The target is a bacterial ABC transporter domain-containing protein.

Target sequence: MPILHVANVSKSYGKHQILSNVNFSADTGQILGLIGPSGSGKTTLIKLIMGMEVPSTGTVEVLSKKVPNLELLQKIGYMAQSDALYQDLTGLENLSFFASMFLMNKNEQKDRIAYVTHIVQLENAIQKKVLTYSGGMKRRLSLAIALIQNPEILILDEPTVGIDPELRKSIWQELDRLKNDEQKTIVVTTHVMDEAEKCDELTMIREGKVITTGSPQALKEAYQVSNLEDVFLKAGGVSDAHQGPR

Starting nanobody, numbered sequentially: QVQLQESGGGLVQPGSSLRLSCAASGFTFEEAFMHWVRQAPGKGPEWVSIIDGDGTWSNYATSVKGRFSISRDNPSKTLYLQMNSLRPEDSAVYYCARDDIWEGSDGGLGMKFYRGQGTQVTVSS

In silico complex, binder last:
């Protein structure tokens, strides 16, 4: 039974159809990669999953409940690539603000804050104002915020872009731990194939449509290629001379 | 362009009630989750309450639960905060706020938290 289920979803803004009959799902304890270029519909799809917009047709269900549903937002952690942090507040003050939106007593908040700060390796900087943070430090704080309520589903947009390789490896190790030991479901949106290779399943989207799905290995075998970039090109209709990769 | 304007604050005695309003424009109000946030002098912002787009679900910070009530009127694009049994520690500038997800030029997603200029609530004897 899927923990996230997008069924027959289309979304239009006036005459402009952004999503066309999109179907995909994620199981409990799975890292699902949502792969697509700029303009493919990823933003719109994330908004629909978060309940910030309503689909034109079709349904989105999270934990077997229809979205939008405000209670479900407490179960979904979200990390954006571009951050909306309070720049004149400390990292700790940012974490405390977002943590206050969830039902946790003060000891639970302290424990969660300490845990997420450790995961993203901001212990030495958490007491400093965010306006002094590097871009990479701001990204790490945003990841910490996405984890603060201990969500069942975590939606991460290109979570390691701009982060040095050693910390990137550490972050992916923690994502694997969350998946395997705590049965978290993780949706990673990315155009970076190194990140896509780390996922259990992929959904490739182009021009508002799902063009293929499967594990990295199954897709490479099915399309008879050695890398995911070529999967994306072949699944997008390489035989269609009037259109580029889909 | 997103515009939020709070009103209804004032100087009141402990135990009094106030009703704050927030006039909204520049976005599809009825689809947006709306928040109240407050900030006392010399302190960081404190989240107060959230309400979903059609007003069927809401939640509150522990410090105000049972005393404050959030509501909205979608036809008039107005958000409300009814504050009862006011205490001196409720003194703050109150902001209505809206969050959104946007797509950057490189295809990455961003989040922005819009708020108005605020309305002052002062609770003192």

Every structure and outcome here is a model's prediction, with nothing measured in the laboratory.

## Variant 1: positions 57 and 109

With aspartate in place of Trp57 in CDR2 and methionine in place of Leu109 in CDR3, predicted affinity increases sharply. Asp57 still meets target Leu70 but gives up the tryptophan's contact with Glu71. Met109 keeps the leucine's contacts with target Thr43, Ile46 and Asp157 and also reaches Thr189, while the backbone of binder Gly107 gains a hydrogen bond to target Lys42. The longer, flexible methionine may fit this site better, though the two effects cannot be separated. Both mutations enter the working design.

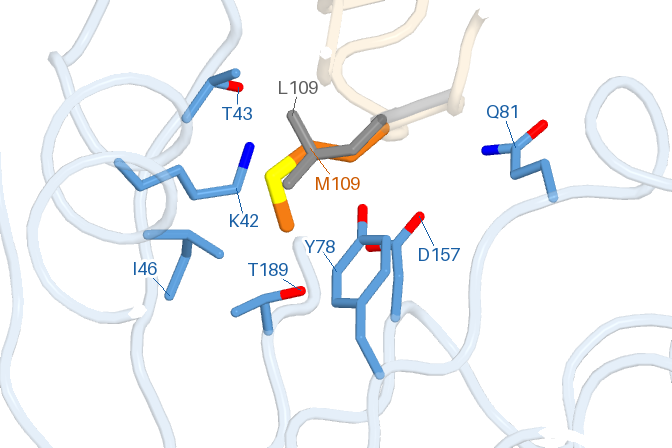
Methionine (orange) in place of Leu109 (gray), with target residues including Thr43, Ile46, Asp157 and Thr189 in blue. Each close-up shows one of several predicted models, with close polar atoms joined by dashes; only those that persist from model to model count as bonds in the text.

## Variant 2: position 33

Methionine in place of Phe33 in CDR1 is inferior by the score. It retains target Leu70 and Leu73 but trades Gly51 for Met52, and binder Glu31 loses its hydrogen bond to the backbone of target Val54. A flat ring probably suits this hydrophobic patch better, and Phe33 stays.

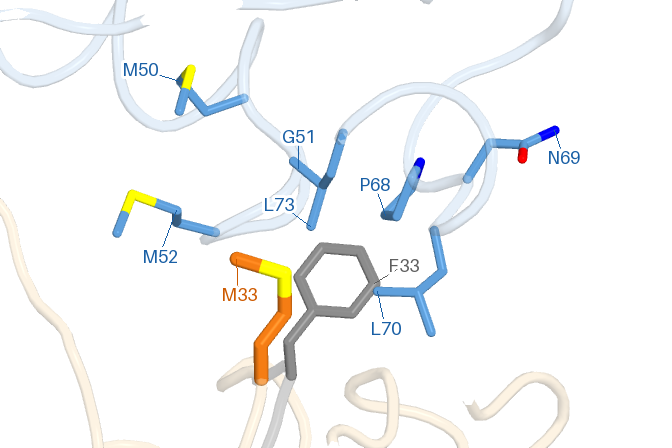
Methionine in place of Phe33, near target Gly51, Met52, Leu70 and Leu73.

## Variant 3: positions 31 and 101

Glutamine in place of Glu31 in CDR1, with glycine in place of Ile101 in CDR3, is predicted to diminish binding. Gln31 loses the salt bridge to target Lys11, and Gly101 gives up most of the isoleucine's packing against target Thr43, Lys47, Met52 and Tyr78. The nanobody shifts, and its Asp100 no longer pairs with target Lys47. Either mutation could be responsible, and neither is kept.

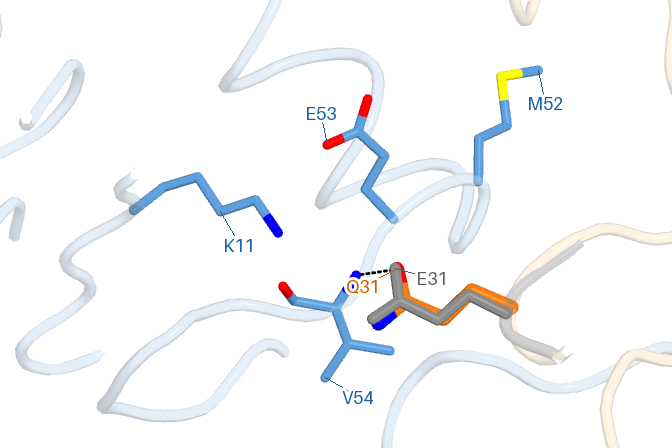
Glutamine in place of Glu31, near target Lys11 and Val54.

## Variant 4: position 57

Threonine in place of Asp57 leaves computed binding essentially unchanged. Both side chains rest against target Leu70, so this contact appears not to need a charge. Asp57 stays.

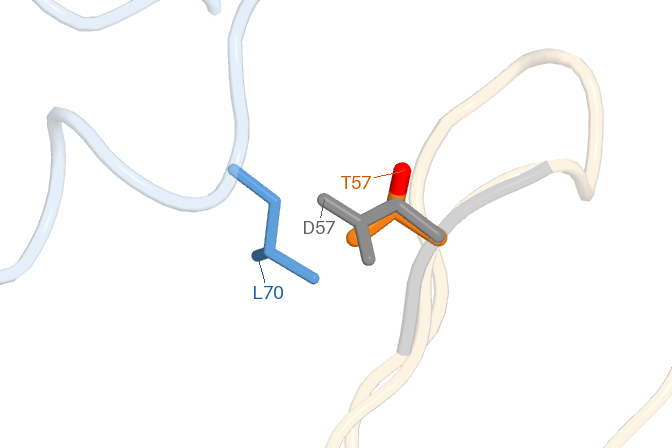
Threonine in place of Asp57, beside target Leu70.

## Variant 5: positions 57 and 102

Glutamate in place of Asp57 and asparagine in place of Trp102 in CDR3 together give a predicted loss. Glu57 still touches target Leu70, and position 102 only grazes the target with either side chain. The binder shifts, however, losing contacts that include Phe33 with target Gly51 and the hydrogen bond from Glu103 to target Ser38. The cost may therefore be indirect. The pair is dropped.

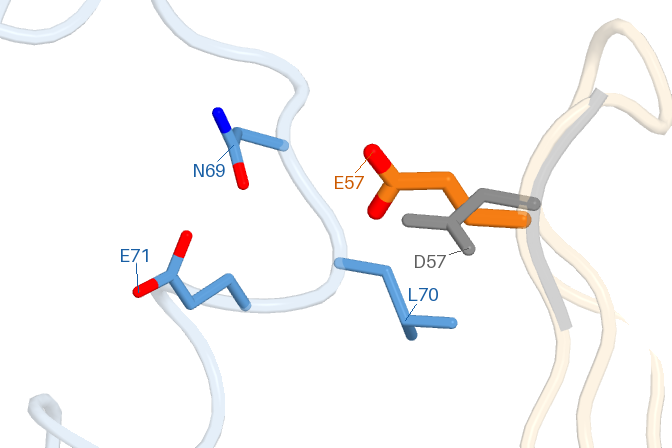
Glutamate in place of Asp57, near target Asn69, Leu70 and Glu71.

## Variant 6: position 99

Leucine in place of Asp99 in CDR3 is predicted to boost binding. The aspartate only brushes target Met52, whereas leucine settles against it, plausibly because a nonpolar side chain is a better neighbor for methionine. Binder Arg98 also gains a salt bridge to target Glu53, Met111 a backbone hydrogen bond with target Ala84, and Phe113 a contact with target Phe97. Leu99 joins the working design.

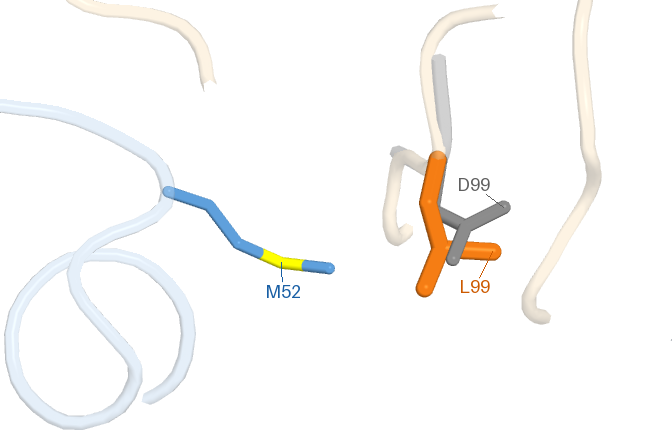
Leucine in place of Asp99, beside target Met52.

## Variant 7: positions 33 and 35

With tyrosine in place of Phe33 and isoleucine in place of His35, both in CDR1, computed binding goes down steeply. Tyr33 keeps the ring's contacts, adds target Met52 and hydrogen-bonds to the backbone of target Met50. Ile35 loses the histidine's faint touch on target Met101. Elsewhere, binder Val37 and Phe113 both leave target Phe97, which may outweigh the local gains. Neither mutation is carried forward.

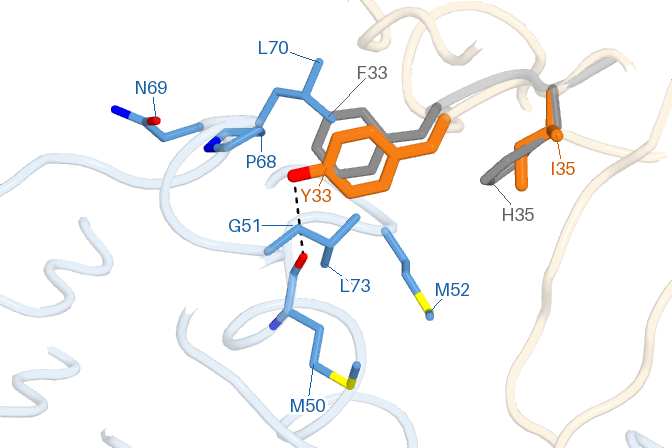
Tyrosine in place of Phe33 and isoleucine in place of His35, with target Met50, Met52, Leu70 and Leu73.

## Variant 8: position 57

Asparagine in place of Asp57 is level with the working design by the score. The similarly sized amide preserves the contact with target Leu70, again suggesting that charge matters little here. Asp57 remains.

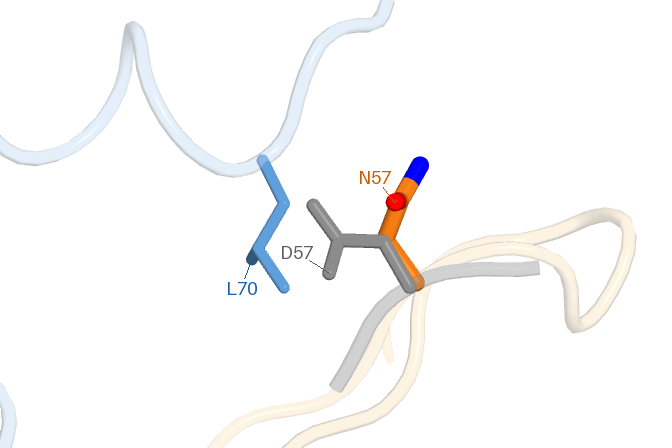
Asparagine in place of Asp57, beside target Leu70.

## Variant 9: position 99

With histidine in place of Leu99, predicted affinity decreases. The more polar ring hardly reaches target Met52, and the links from binder Arg98 to target Glu53 and from binder Met111 to target Ala84 disappear. This resembles the picture with aspartate and points to a preference for a nonpolar residue. Leu99 stays.

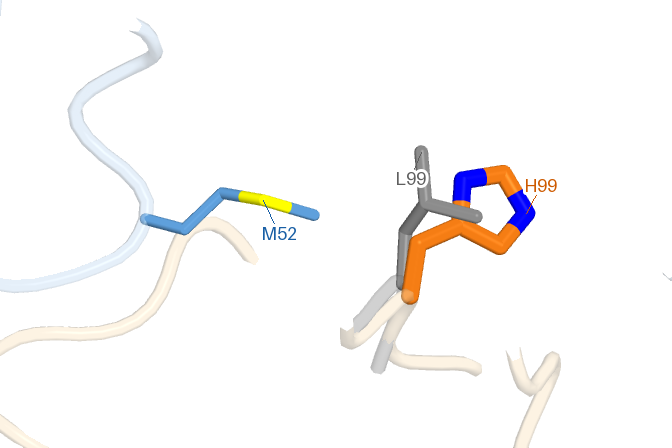
Histidine in place of Leu99, beside target Met52.

## Variant 10: positions 57 and 108

Tryptophan in place of Asp57, with asparagine in place of Gly108 in CDR3, brings a large predicted loss. Trp57 regains target Glu71, and Asn108 lies against target Gln81, which the glycine only skims. Meanwhile binder Leu99 loses target Met52, and Met109 loses target Thr189. The added bulk may unsettle CDR3, though neither mutation can be singled out. Both are discarded.

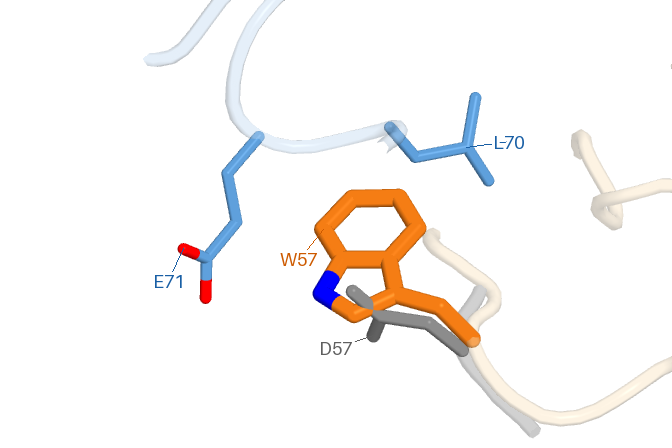
Tryptophan in place of Asp57, near target Leu70 and Glu71.

## Variant 11: positions 100 and 101

A variant with tyrosine in place of Asp100 and glutamine in place of Ile101 is far inferior by the score. Tyr100 forfeits the salt bridge to target Lys47 and finds no lasting partner. Gln101 keeps target Met52 but loses Lys47 and Tyr78, and binder Glu31 parts from target Lys11. Releasing both of these CDR3 holds on Lys47 is a likely cause. The working design is unchanged.

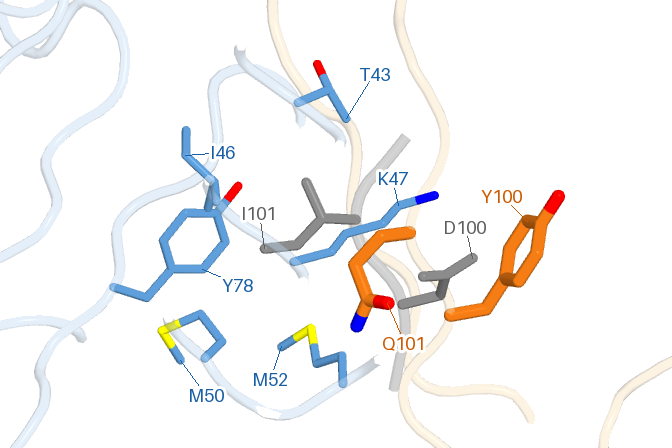
Tyrosine in place of Asp100 and glutamine in place of Ile101, near target Lys47, Met52 and Tyr78.

## Variant 12: position 108

With lysine in place of Gly108, predicted affinity holds about steady. Lysine makes fuller contact with target Gln81, so there seems to be room for a side chain but little reward for one. Gly108 is retained.

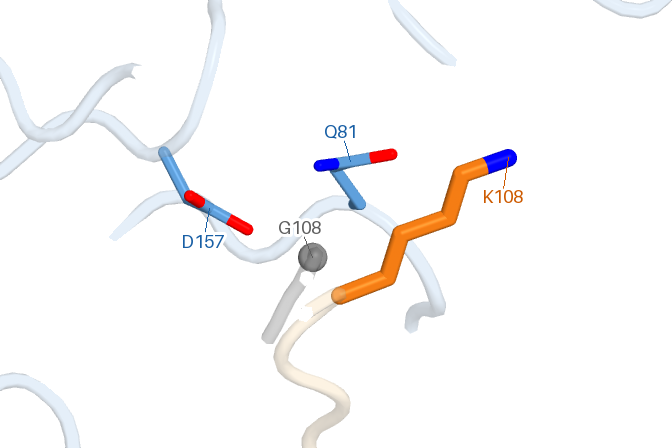
Lysine in place of Gly108, near target Gln81 and Asp157.

## Variant 13: position 50

Leucine in place of Ile50 in CDR2 is predicted to diminish binding. Both isomers touch target Leu70, so the direct contact does not explain the result. Binder Phe33 exchanges target Gly51 for Pro68, hinting that the different branching disturbs nearby packing. Ile50 stays.

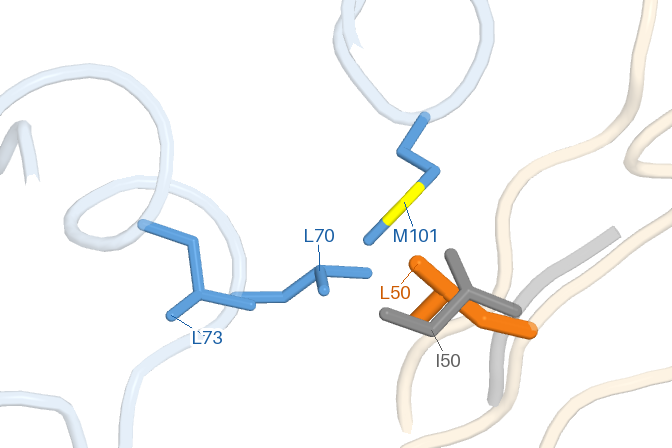
Leucine in place of Ile50, near target Leu70, Leu73 and Met101.

## Variant 14: position 33

With isoleucine in place of Phe33, computed binding goes down. Like methionine, it keeps target Leu70 and Leu73 but misses Gly51. Like charges also draw close, binder Glu31 to target Glu53 and binder Arg98 to target Lys47, which may add to the cost. Phe33 remains.

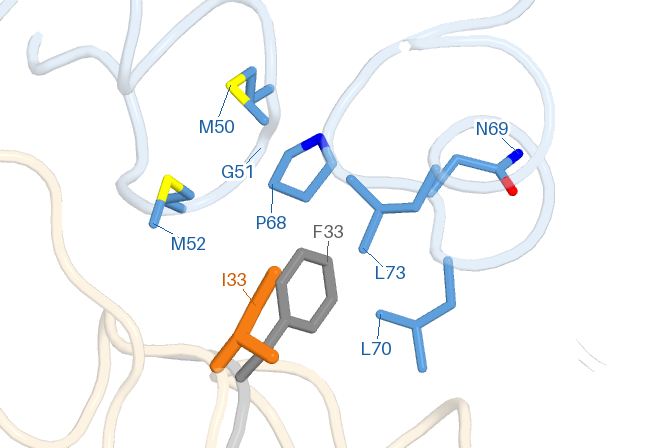
Isoleucine in place of Phe33, near target Gly51, Leu70 and Leu73.

## Variant 15: position 102

Asparagine in place of Trp102, now alone, makes no appreciable difference to predicted binding. A glancing contact with target Thr43 gives way to a backbone hydrogen bond to target Gln81, perhaps offsetting the hydrogen bonds that binder Glu103 loses to target Ser38, Gly39 and Thr43. The loss in variant 5 may thus reflect Glu57 or the combination, although position 99 has changed since. Trp102 is kept.

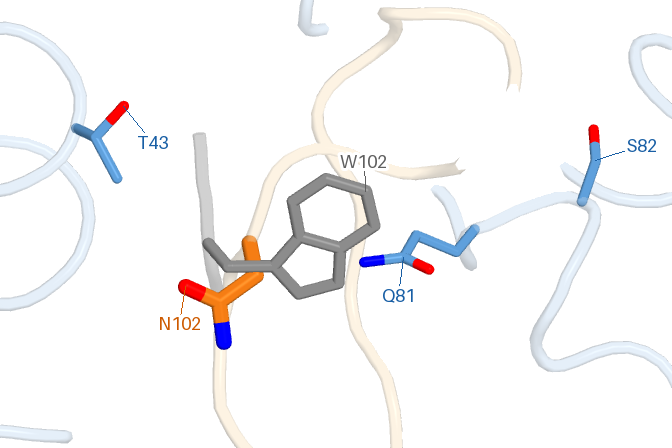
Asparagine in place of Trp102, near target Thr43, Gln81 and Ser82.

## Variant 16: position 101

Arginine in place of Ile101 gives a large predicted loss. The contacts with target Met52 and Tyr78 go, as does the backbone hydrogen bond to target Lys47, and the new positive charge sits close to that lysine. Binder Arg98 also loses its salt bridge to target Glu53. Repulsion and lost hydrophobic packing probably both contribute, and Ile101 stays.

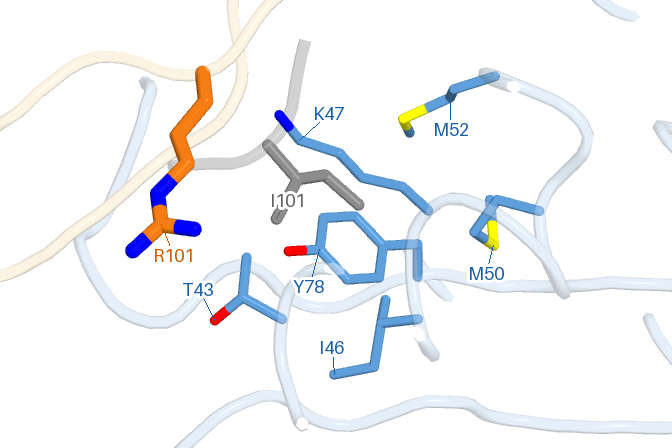
Arginine in place of Ile101, near target Thr43, Lys47, Met52 and Tyr78.

## The final design

The best design is variant 6, which carries Asp57, Leu99 and Met109. It is far superior to the start by the score, and its interface is predicted with confidence.

Final sequence: QVQLQESGGGLVQPGSSLRLSCAASGFTFEEAFMHWVRQAPGKGPEWVSIIDGDGTDSNYATSVKGRFSISRDNPSKTLYLQMNSLRPEDSAVYYCARLDIWEGSDGGMGMKFYRGQGTQVTVSS

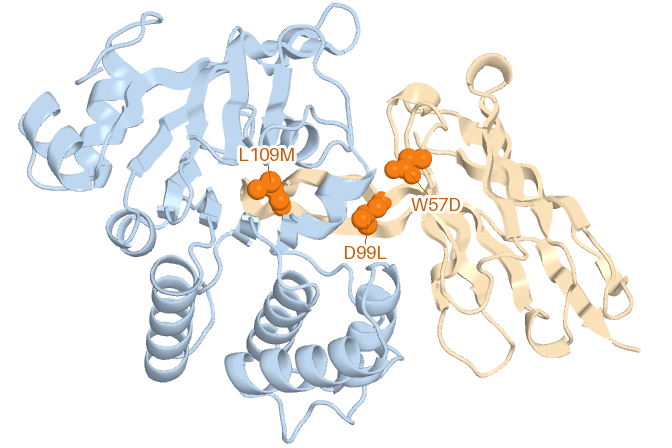
The final complex, with the target pale blue, the binder pale orange and the side chains that differ from the start as orange spheres.

## What this target wants

The predictions favor closely fitted hydrophobic side chains: Phe33 against target Gly51, Leu70 and Leu73, Ile50 against Leu70, Leu99 against Met52, and Ile101 against Lys47, Met52 and Tyr78. Binder Met109, reaching target Thr189, is favored jointly with a small polar residue at 57, where aspartate, asparagine and threonine fare alike. Framework Val37, Pro45 and Trp47 cover target Phe97 but are never varied.

Around this core, the favored design pairs binder Glu31, Arg98 and Asp100 with target Lys11, Glu53 and Lys47, respectively, though no variant isolates these salt bridges. Binder positions 102 and 108 each tolerate the single mutation tried. The predictions argue against positive charge at 101, polar residues at 99, replacing Phe33 or Ile50 and, less certainly, bulk at 57.